Design review of an antibody Fv against a Lactobacillus HTH lysR-type protein

The target is an HTH lysR-type domain-containing protein from Lactobacillus.

Target sequence: MNDPDIMLNYLETLLKESNFTRAAEHLYISQPYLTQLIKRVEKKLGTTIINRDKVPFTLTESGQIYYQYLEC

Starting Fv, with the heavy and light chains each numbered sequentially: VH: QVQLVQSGAEVKKPGASVKVSCKASGYNFAKHPLSWVRQAPGQGIEWMGWILGYFGMENYAQKVQGRVTMTTDRSTSTAYMDLRSLRSDDTAVYYCARGIHGFDNGRITHDTKYVWGQGTTVTVSS VL: DVVMTQSPLSLPVTLGQPASISCRSSQSLVDSGERRKLNWFQQRPGQSPRRLIYKLSNRESGVPDRFSGSGSGTDFTLKISRVEAEDVGFYYCMQEVGMSSTFGGGTKVEIK

This is the structural model for those sequences.
């Protein structure tokens, strides 16, 4: 798993851009890597952390809890 | 409004255990990380650990590792810190504390708060 | 293990004058997470601590703008631009590393 500060930056950028491709560009990483990273976190937690069905993207309840964990 | 209310003062003998409670109001307690710290008389603040019961995660300070257990009870919105094998240098005021990040419909806000309980005095003397 | 060293231990100040509190980390915070996870707390007499500054320089909601945080490398500073009577108490820096927290030893601010 990644450094909490790095994960916070990824989540914040993803929410701001509300687009995986644009977020990955701003982060200087590949879009498949960003997508796979989010999926691995969701699998480890057993729940989704981002609502992607609508723009702008939002954190699910579990995503908000995870975000606060990373800030801890 | 967000409040953390702790259990009352305790007097214990060396070798005993103490269990301090921290009840939250104003938000869902078990779904947010909670830290425990202590402050010995006339001294600074020492971090003891944190717990996030929602994901089954915890981390304890090395100094108290093996003597401390932190738990949560979601039904009562209460966290517990159980410190065993007490010594005189465990005499301190124990605080629960947490950061609360603001969200608006799943979007991050810049409103944050850091809330402390009122403290629980634990005195360990023979 | 990170050690946080504060100075001065006691800081008598004159009302309306600036005050400055230093915190030094045994490891560079800038290199390992940039200015993140360096916090400042205030503990007024008889009260629980409260957070003033998080992530090096961000003020907590409701904290007056006379408080500011700064720093780089291993050296960090909390400044009070004009001290008020309500600023009396203890001030602590705190660093979070590897999901652990370490507090500085504290600085007592009092009116002379």
């Amino acid at each position: 798993m990644n450094d909490p500060d790095i994960m916070l930056n990824y989540l914040e950028t993803l929410l701001k851009e509300s687009n995986f491709t644009r977020a990955a560009e701003h982060l200087y990483i590949s879009q498949p890597y960003l997508t796979q990273l989010i999926k691995r976190v969701e699998k480890k937690l057993g729940t989704t952390i981002i609502n992607r069905d609508k723009v702008p993207f939002t954190l699910t309840e579990s995503g908000q809890i995870y975000y606060q964990y990373l800030e801890c | 409004q967000v409040q953390l209310v702790q259990s009352g003062a305790e007097v214990k003998k060396p070798g005993a255990s103490v269990k301090v409670s921290c009840k939250a109001s104003g938000y869902n307690f078990a779904k947010h990380p909670l830290s425990w710290v202590r402050q010995a008389p006339g001294q600074g603040i020492e971090w003891m650990g944190w717990i996030l019961g929602y994901f089954g995660m915890e981390n304890y300070a090395q100094k108290v590792q093996g003597r401390v257990t932190m738990t949560t009870d979601r039904s009562t919105s209460t966290a517990y810190m159980d410190l065993r094998s007490l010594r005189s240098d465990d005499t301190a005021v124990y605080y629960c504390a947490r950061g609360i990040h603001g969200f608006d419909n799943g979007r991050i806000t810049h409103d944050t708060k850091y809330v402390w309980g009122q403290g629980t005095t634990v005195t360990v003397s023979s | 293990d990170v050690v946080m060293t504060q100075s001065p231990l006691s800081l008598p100040v004159t009302l309306g004058q600036p005050a400055s509190i230093s915190c030094r980390s045994s490891q560079s915070l800038v290199d390992s997470g940039e200015r993140r996870k360096l916090n400042w707390f205030q503990q007024r007499p008889g009260q629980s601590p409260r957070r003033l500054i998080y992530k090096l320089s961000n003020r907590e909601s409701g904290v007056p703008d006379r408080f500011s945080g700064s720093g780089s490398g291993t050296d960090f500073t909390l400044k009070i631009s004009r001290v008020e009577a309500e600023d009396v108490g203890f001030y602590y820096c705190m660093q979070e590393v590897g999901m652990s927290s370490t507090f500085g030893g504290g600085t007592k601010v009092e009116i002379k």

Every structure and every effect on binding described here comes from computation rather than experiment.

Trial 1. Heavy N105L replaces a polar asparagine in CDR-H3 with a hydrophobic leucine, and the predicted effect is negative. Neither the starting design nor the variant can be placed reliably on the target, so contacts cannot explain the difference. The starting sequence remains the working design.

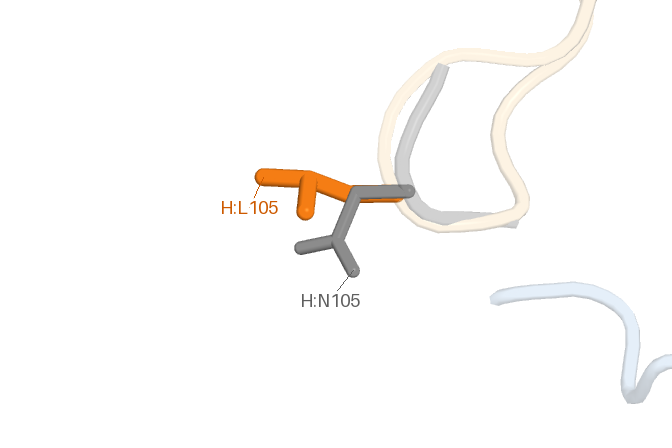
Heavy N105L, with no target residue near enough to draw; close-ups show the old side chain in gray, the new one in orange and target residues in blue. Each close-up shows one of several predicted models, with close polar atoms joined by dashes; the description keeps to bonds found in a majority of the models.

Trial 2. Light K37R, in CDR-L1, has a positive predicted effect and enters the working design. With lysine the Fv has no dependable placement, whereas Arg37 forms a salt bridge with target Asp5, rests against Glu71 and hydrogen-bonds to the backbone of Leu70, Glu71 and Cys72. Both side chains carry the same charge, so the advantage probably lies in arginine's broad guanidinium group, which can donate hydrogen bonds in several directions at once.

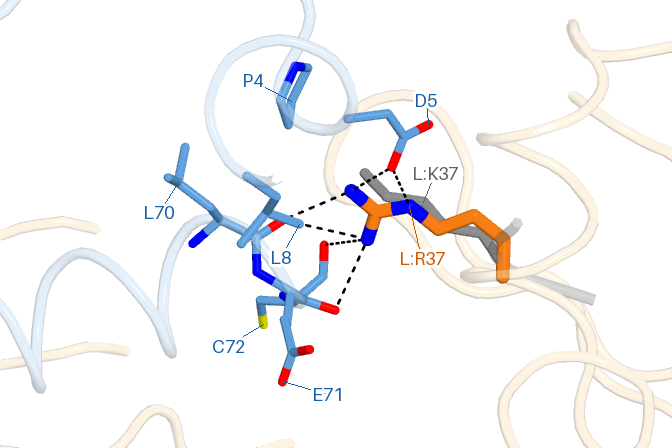
Light K37R with target Pro4, Asp5, Leu8, Leu70, Glu71 and Cys72.

Trial 3. Heavy R107V and I108T are made together in CDR-H3, with a strongly negative predicted effect. In the working design, heavy Arg107 hydrogen-bonds to the backbone of target Leu15 and Phe57 and lies along Pro56 and Thr58, while heavy Ile108 meets target Leu15, Leu59 and Tyr67. The variant has no reliable binding mode. Valine's side chain cannot donate hydrogen bonds and threonine is less hydrophobic than isoleucine, so either substitution, or both, could be responsible.

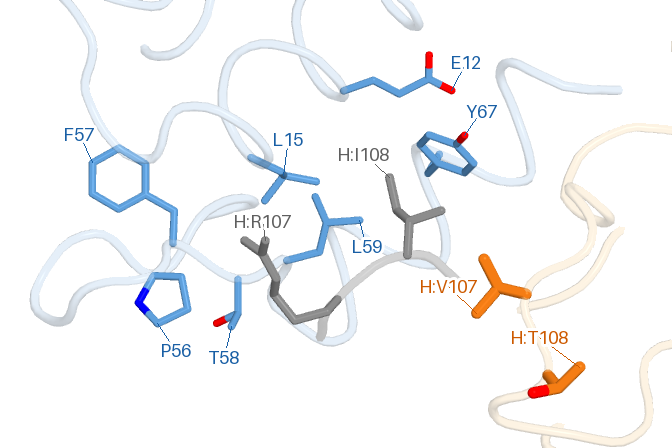
Heavy R107V and I108T, overlaid on the earlier pose, with target Leu15, Pro56 to Leu59 and Tyr67.

Trial 4. Light R37L puts leucine into CDR-L1. The predicted effect is strongly negative. Leucine can reproduce neither arginine's salt bridge to target Asp5 nor its hydrogen bonds to the backbone from Leu70 to Cys72, and the placement of the Fv becomes uncertain again. Taken with the lysine result, this suggests a specific need for the guanidinium group.

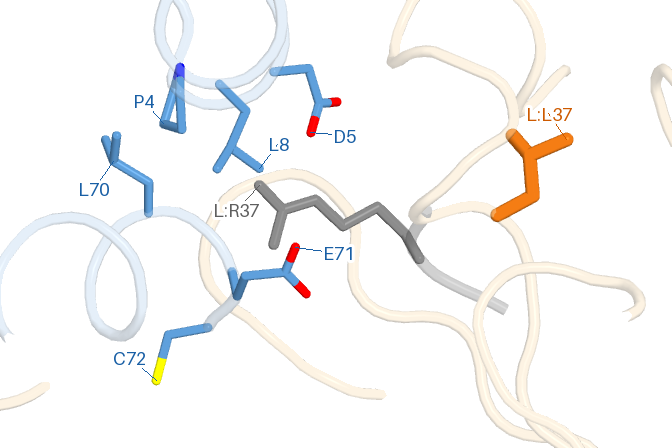
Light R37L with target Pro4, Asp5, Leu8 and Leu70 to Cys72.

Trial 5. For heavy F103L, in CDR-H3, the predicted effect is strongly negative. Phe103 sits against target Leu59, in a loop, and the helical residues Gln64, Tyr67 and Gln68; with leucine, no trustworthy complex emerges. Hydrophobicity alone seems insufficient here, perhaps because a smaller, branched side chain cannot cover this surface as a flat ring does.

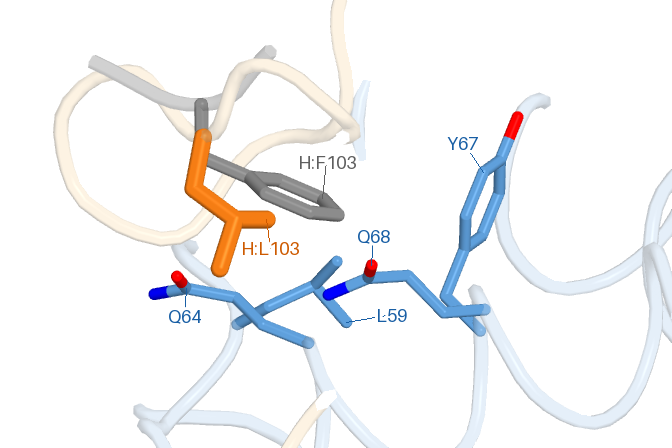
Heavy F103L, overlaid on the earlier pose, with target Leu59, Gln64, Tyr67 and Gln68.

Trial 6. Heavy I108W enlarges a hydrophobic CDR-H3 side chain, and its predicted effect is strongly negative. Isoleucine fits against target Leu15, Leu59 and Tyr67, while the tryptophan variant cannot be positioned with confidence. A likely reason is that the space among these residues is too small for an indole ring.

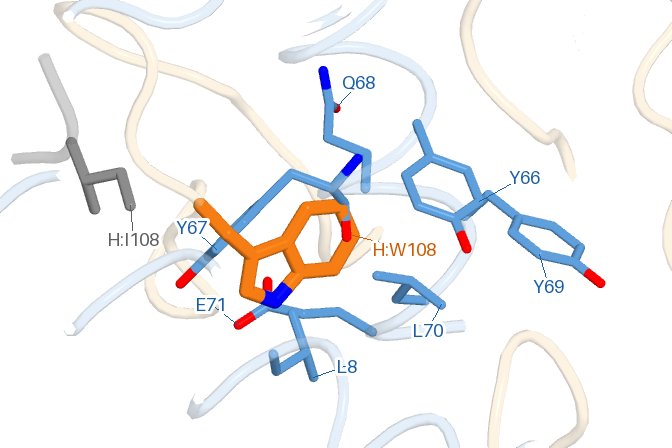
Heavy I108W, overlaid on the earlier pose, with target Leu8 and Tyr66 to Glu71.

Trial 7. Heavy F103Y adds a hydroxyl to the CDR-H3 ring. Its predicted effect is strongly negative. The arrangement in which phenylalanine touches target Leu59, Gln64, Tyr67 and Gln68 gives way to an uncertain one. The site may lack room for the hydroxyl, or may bury it at a cost. The working design still carries only light K37R.

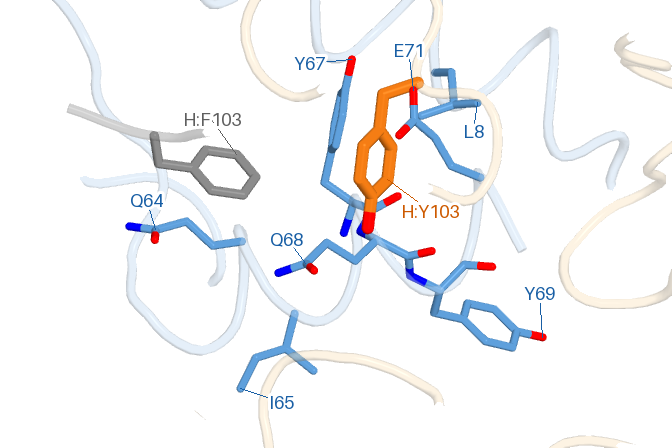
Heavy F103Y, overlaid on the earlier pose, with target residues including Gln64, Tyr67 and Gln68.

Trial 8. With heavy H101R, in CDR-H3, the predicted effect is positive, and the substitution is kept. Histidine lies against target Tyr67, Gln68 and Glu71; arginine preserves those contacts and adds a salt bridge to Glu71. Light Arg37 also settles against target Asp5. A longer, dependably charged side chain plausibly suits a helix face that offers both a surface to lie along and a carboxylate to pair with.

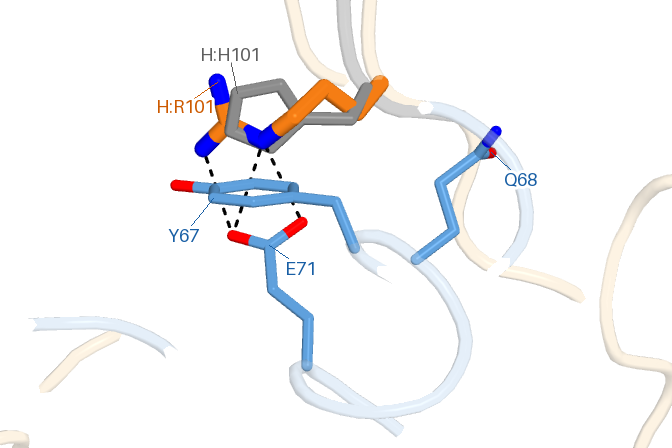
Heavy H101R with target Tyr67, Gln68 and Glu71.

Trial 9. Heavy I108P brings proline into CDR-H3, has a positive predicted effect and joins the working design. Proline touches target Leu15 and Tyr67, just as isoleucine does at this stage. Elsewhere, heavy Phe55 gains contact with target Ser62, and heavy Arg107 now leans on target Leu15. Since the partners of position 108 are unchanged, the benefit may come from proline restraining the loop while still supplying a compact nonpolar surface.

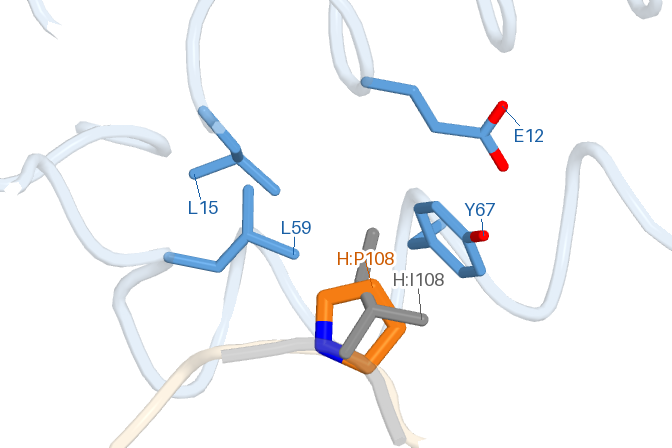
Heavy I108P with target Glu12, Leu15, Leu59 and Tyr67.

Trial 10. Heavy R101P brings another proline into CDR-H3, and the predicted effect is strongly negative. Arginine contacts target Tyr67 and Gln68 and pairs with Glu71, whereas the proline variant has no well-defined position on the target. Proline removes both reach and charge, and its constrained backbone may also distort this part of the loop.

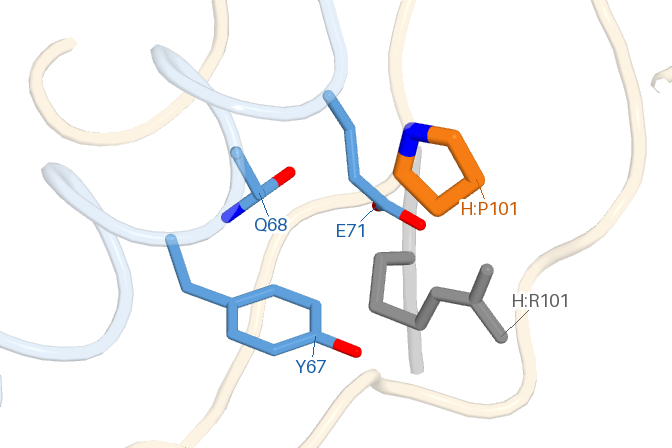
Heavy R101P, overlaid on the earlier pose, with target Tyr67, Gln68 and Glu71.

Trial 11. At the same position, heavy R101L gives a negative predicted effect. Leucine lies against target Tyr67, Gln68 and Glu71 but cannot form the salt bridge. Light Arg35 picks up a salt bridge to that glutamate, while target Cys72 loses its contact with heavy Trp50 and its backbone hydrogen bond from light Arg37. Nonpolar contact appears enough to preserve the binding mode, with arginine's charge adding something more, and heavy Arg101 stays.

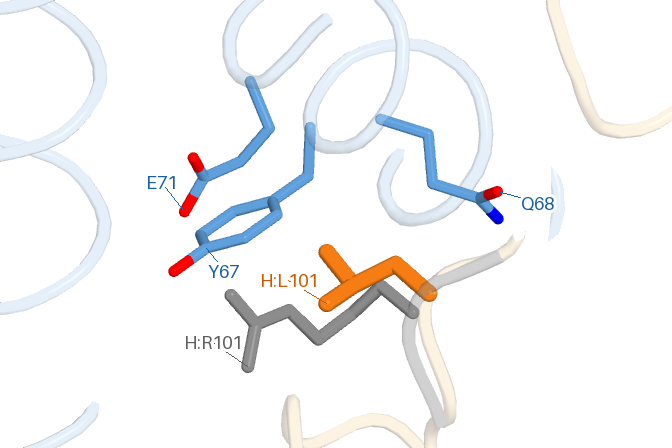
Heavy R101L with target Tyr67, Gln68 and Glu71.

Trial 12. Heavy F103Y is tried again, now alongside heavy Arg101 and Pro108, with a strongly negative predicted effect. Tyrosine hydrogen-bonds to the backbone of target Gln64 and still touches Gln64 and Gln68, but loses phenylalanine's contacts with Leu59 and Tyr67. Heavy Arg101 gains packing against target Glu71, and heavy Phe55 parts from target Ser62. The new hydrogen bond apparently fails to repay the lost hydrophobic contact.

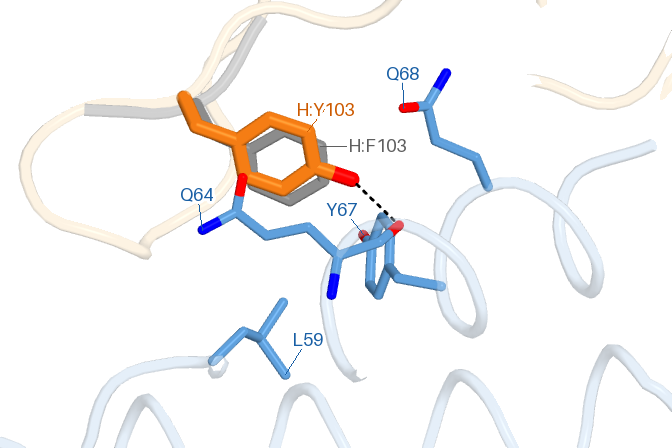
Heavy F103Y with target Leu59, Gln64, Tyr67 and Gln68.

Trial 13. Light D31S in CDR-L1 and light M99F in CDR-L3 together have a positive predicted effect, and both are carried forward. Light Asp31 has no lasting contact with the target, whereas serine touches and hydrogen-bonds to target Asp5. Light Phe99 keeps methionine's contacts with target Pro4 and Tyr69 and extends to Cys72. Light Arg35 also gains a hydrogen bond to target Asn9. Removing a negative charge near an aspartate could help, as could the broader ring, but the trial cannot separate them.

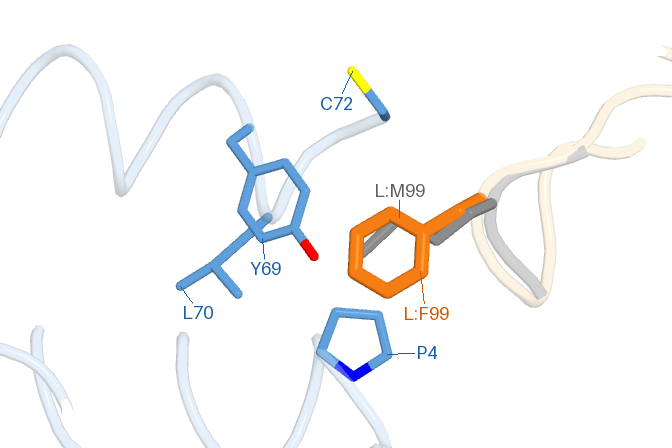
Light M99F with target Pro4, Tyr69, Leu70 and Cys72.

Trial 14. Heavy F103Y, now paired with the updated light chain, has a negative predicted effect. Tyrosine again hydrogen-bonds to the backbone of target Gln64 and rests on that residue, but gives up Leu59, Tyr67 and Gln68. Heavy Arg101 gains packing against target Glu71, while light Arg35 loses its hydrogen bond to target Asn9. The penalty is smaller this time, yet its recurrence in different backgrounds suggests that the site itself disfavors the hydroxyl.

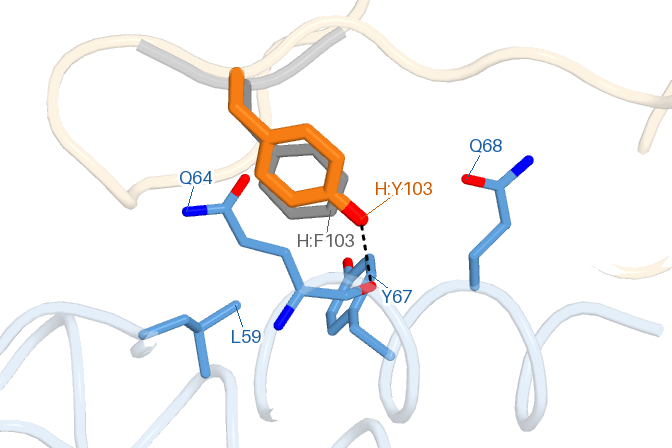
Heavy F103Y beside target Leu59, Gln64, Tyr67 and Gln68.

Trial 15. The predicted effect of heavy F29I, in CDR-H1, is essentially neutral. Neither side chain makes steady contact with the target, which may be why the exchange matters little. Heavy Lys31 loses its packing against target Glu61, and light Arg35 its hydrogen bond to target Asn9, without evident cost. The working design keeps phenylalanine.

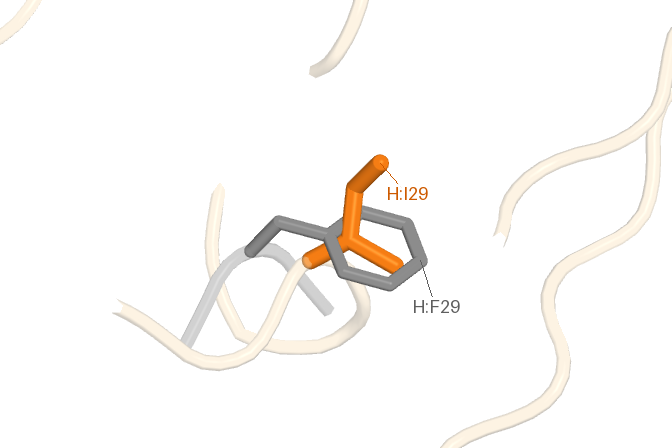
Heavy F29I, with no target residue near enough to draw.

Trial 16. Light G33V adds a side chain in CDR-L1, and the predicted effect is about neutral. Glycine only grazes target Asp5 and Asn9, while valine sits against Ile6 and Asn9, and light Phe99 reaches target Leu70. However, light Ser31 loses both its hydrogen bond and its packing with target Asp5, and heavy Lys31 loses its packing against target Glu61. Gains and losses may cancel, and the substitution is not kept.

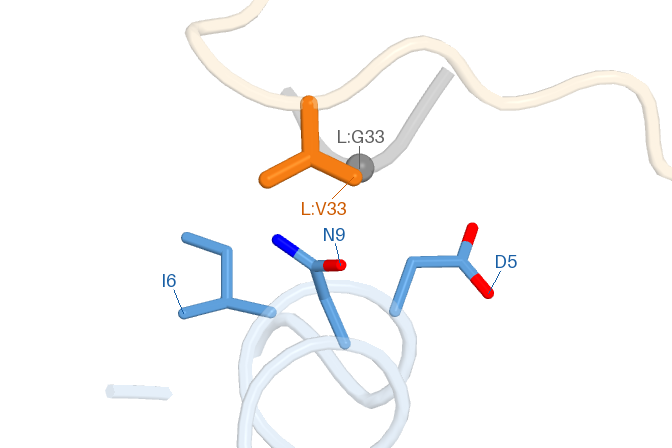
Light G33V with target Asp5, Ile6 and Asn9.

Trial 17. Heavy K31R exchanges one basic residue for another in CDR-H1, with a negligible predicted effect. Both side chains lie against target Glu61 and Ile65 and form a salt bridge with Glu61. In contrast to light position 37, arginine finds no additional partners here, so either cation seems to serve. Lysine stays.

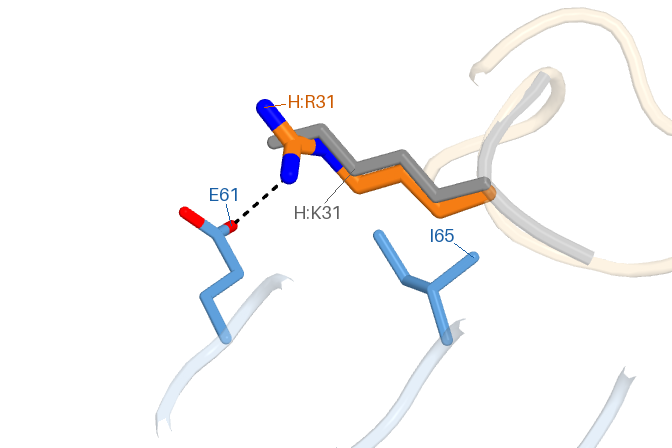
Heavy K31R with target Glu61 and Ile65.

Trial 18. Heavy P108W replaces the CDR-H3 proline with tryptophan, and the predicted effect is strongly negative. Proline nestles against target Leu15 and Tyr67, while the variant has no reliable placement. Tryptophan fares poorly whether it replaces isoleucine or proline, which points to excess bulk more than to lost loop rigidity alone.

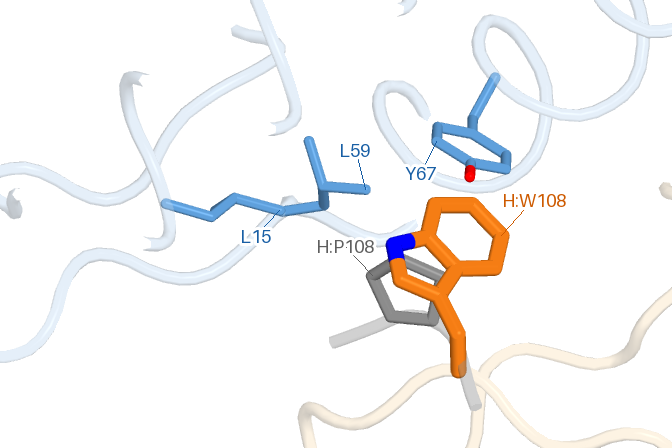
Heavy P108W, overlaid on the earlier pose, with target Leu15, Leu59 and Tyr67.

The best design overall is the working design from trial 13, carrying heavy H101R and I108P with light D31S, K37R and M99F. Its predicted binding is far better than that of the start, and its interface is modelled with confidence.

Final sequence: VH: QVQLVQSGAEVKKPGASVKVSCKASGYNFAKHPLSWVRQAPGQGIEWMGWILGYFGMENYAQKVQGRVTMTTDRSTSTAYMDLRSLRSDDTAVYYCARGIRGFDNGRPTHDTKYVWGQGTTVTVSS VL: DVVMTQSPLSLPVTLGQPASISCRSSQSLVSSGERRRLNWFQQRPGQSPRRLIYKLSNRESGVPDRFSGSGSGTDFTLKISRVEAEDVGFYYCMQEVGFSSTFGGGTKVEIK

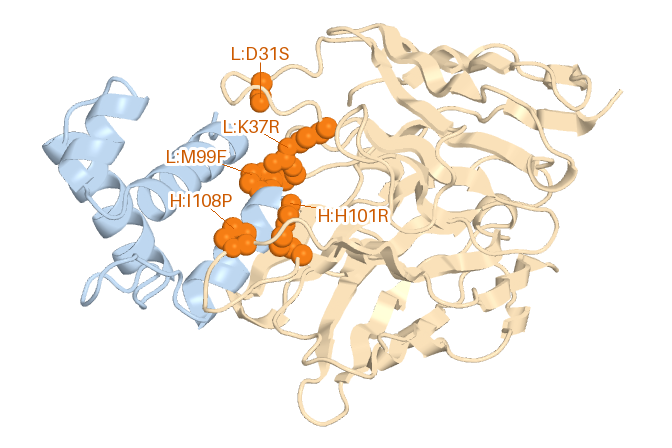
The whole final complex, with the target in pale blue, the binder in pale orange and side chains that differ from the start as orange spheres.

The predictions favor a binder that meets this target's acidic residues with positive charge and its exposed backbone with hydrogen-bond donors. Arginine is preferred at light 37, where it links target Asp5 to the backbone of Leu70 through Cys72, and at heavy 101, where it pairs with target Glu71. At heavy 31, facing target Glu61, lysine and arginine do about equally well. Light Arg35 and Lys55 form further salt bridges, to target Glu12 and Glu71 respectively, and heavy Arg107 hydrogen-bonds to the backbone of target Leu15 and Phe57, though none of these is tested alone.

Around target Leu15, Leu59 and Tyr67, the predictions favor closely fitted nonpolar side chains: phenylalanine at heavy 103 and a compact residue at heavy 108, with proline ahead of isoleucine. Light Ser31 and Phe99 are favored as a pair near target Asp5 and Pro4. In CDR-H2, heavy Trp50, Leu52, Tyr54, Phe55 and Met57 cover the surface around target Ile65 and Tyr69, but no trial probes their preferences.

The changes to avoid, on these predictions, are lysine or leucine at light 37, proline or leucine at heavy 101, leucine or tyrosine at heavy 103, tryptophan at heavy 108, and heavy R107V combined with I108T. A new hydrogen bond or nonpolar contact appears to offer little when it displaces the contacts already holding the interface together.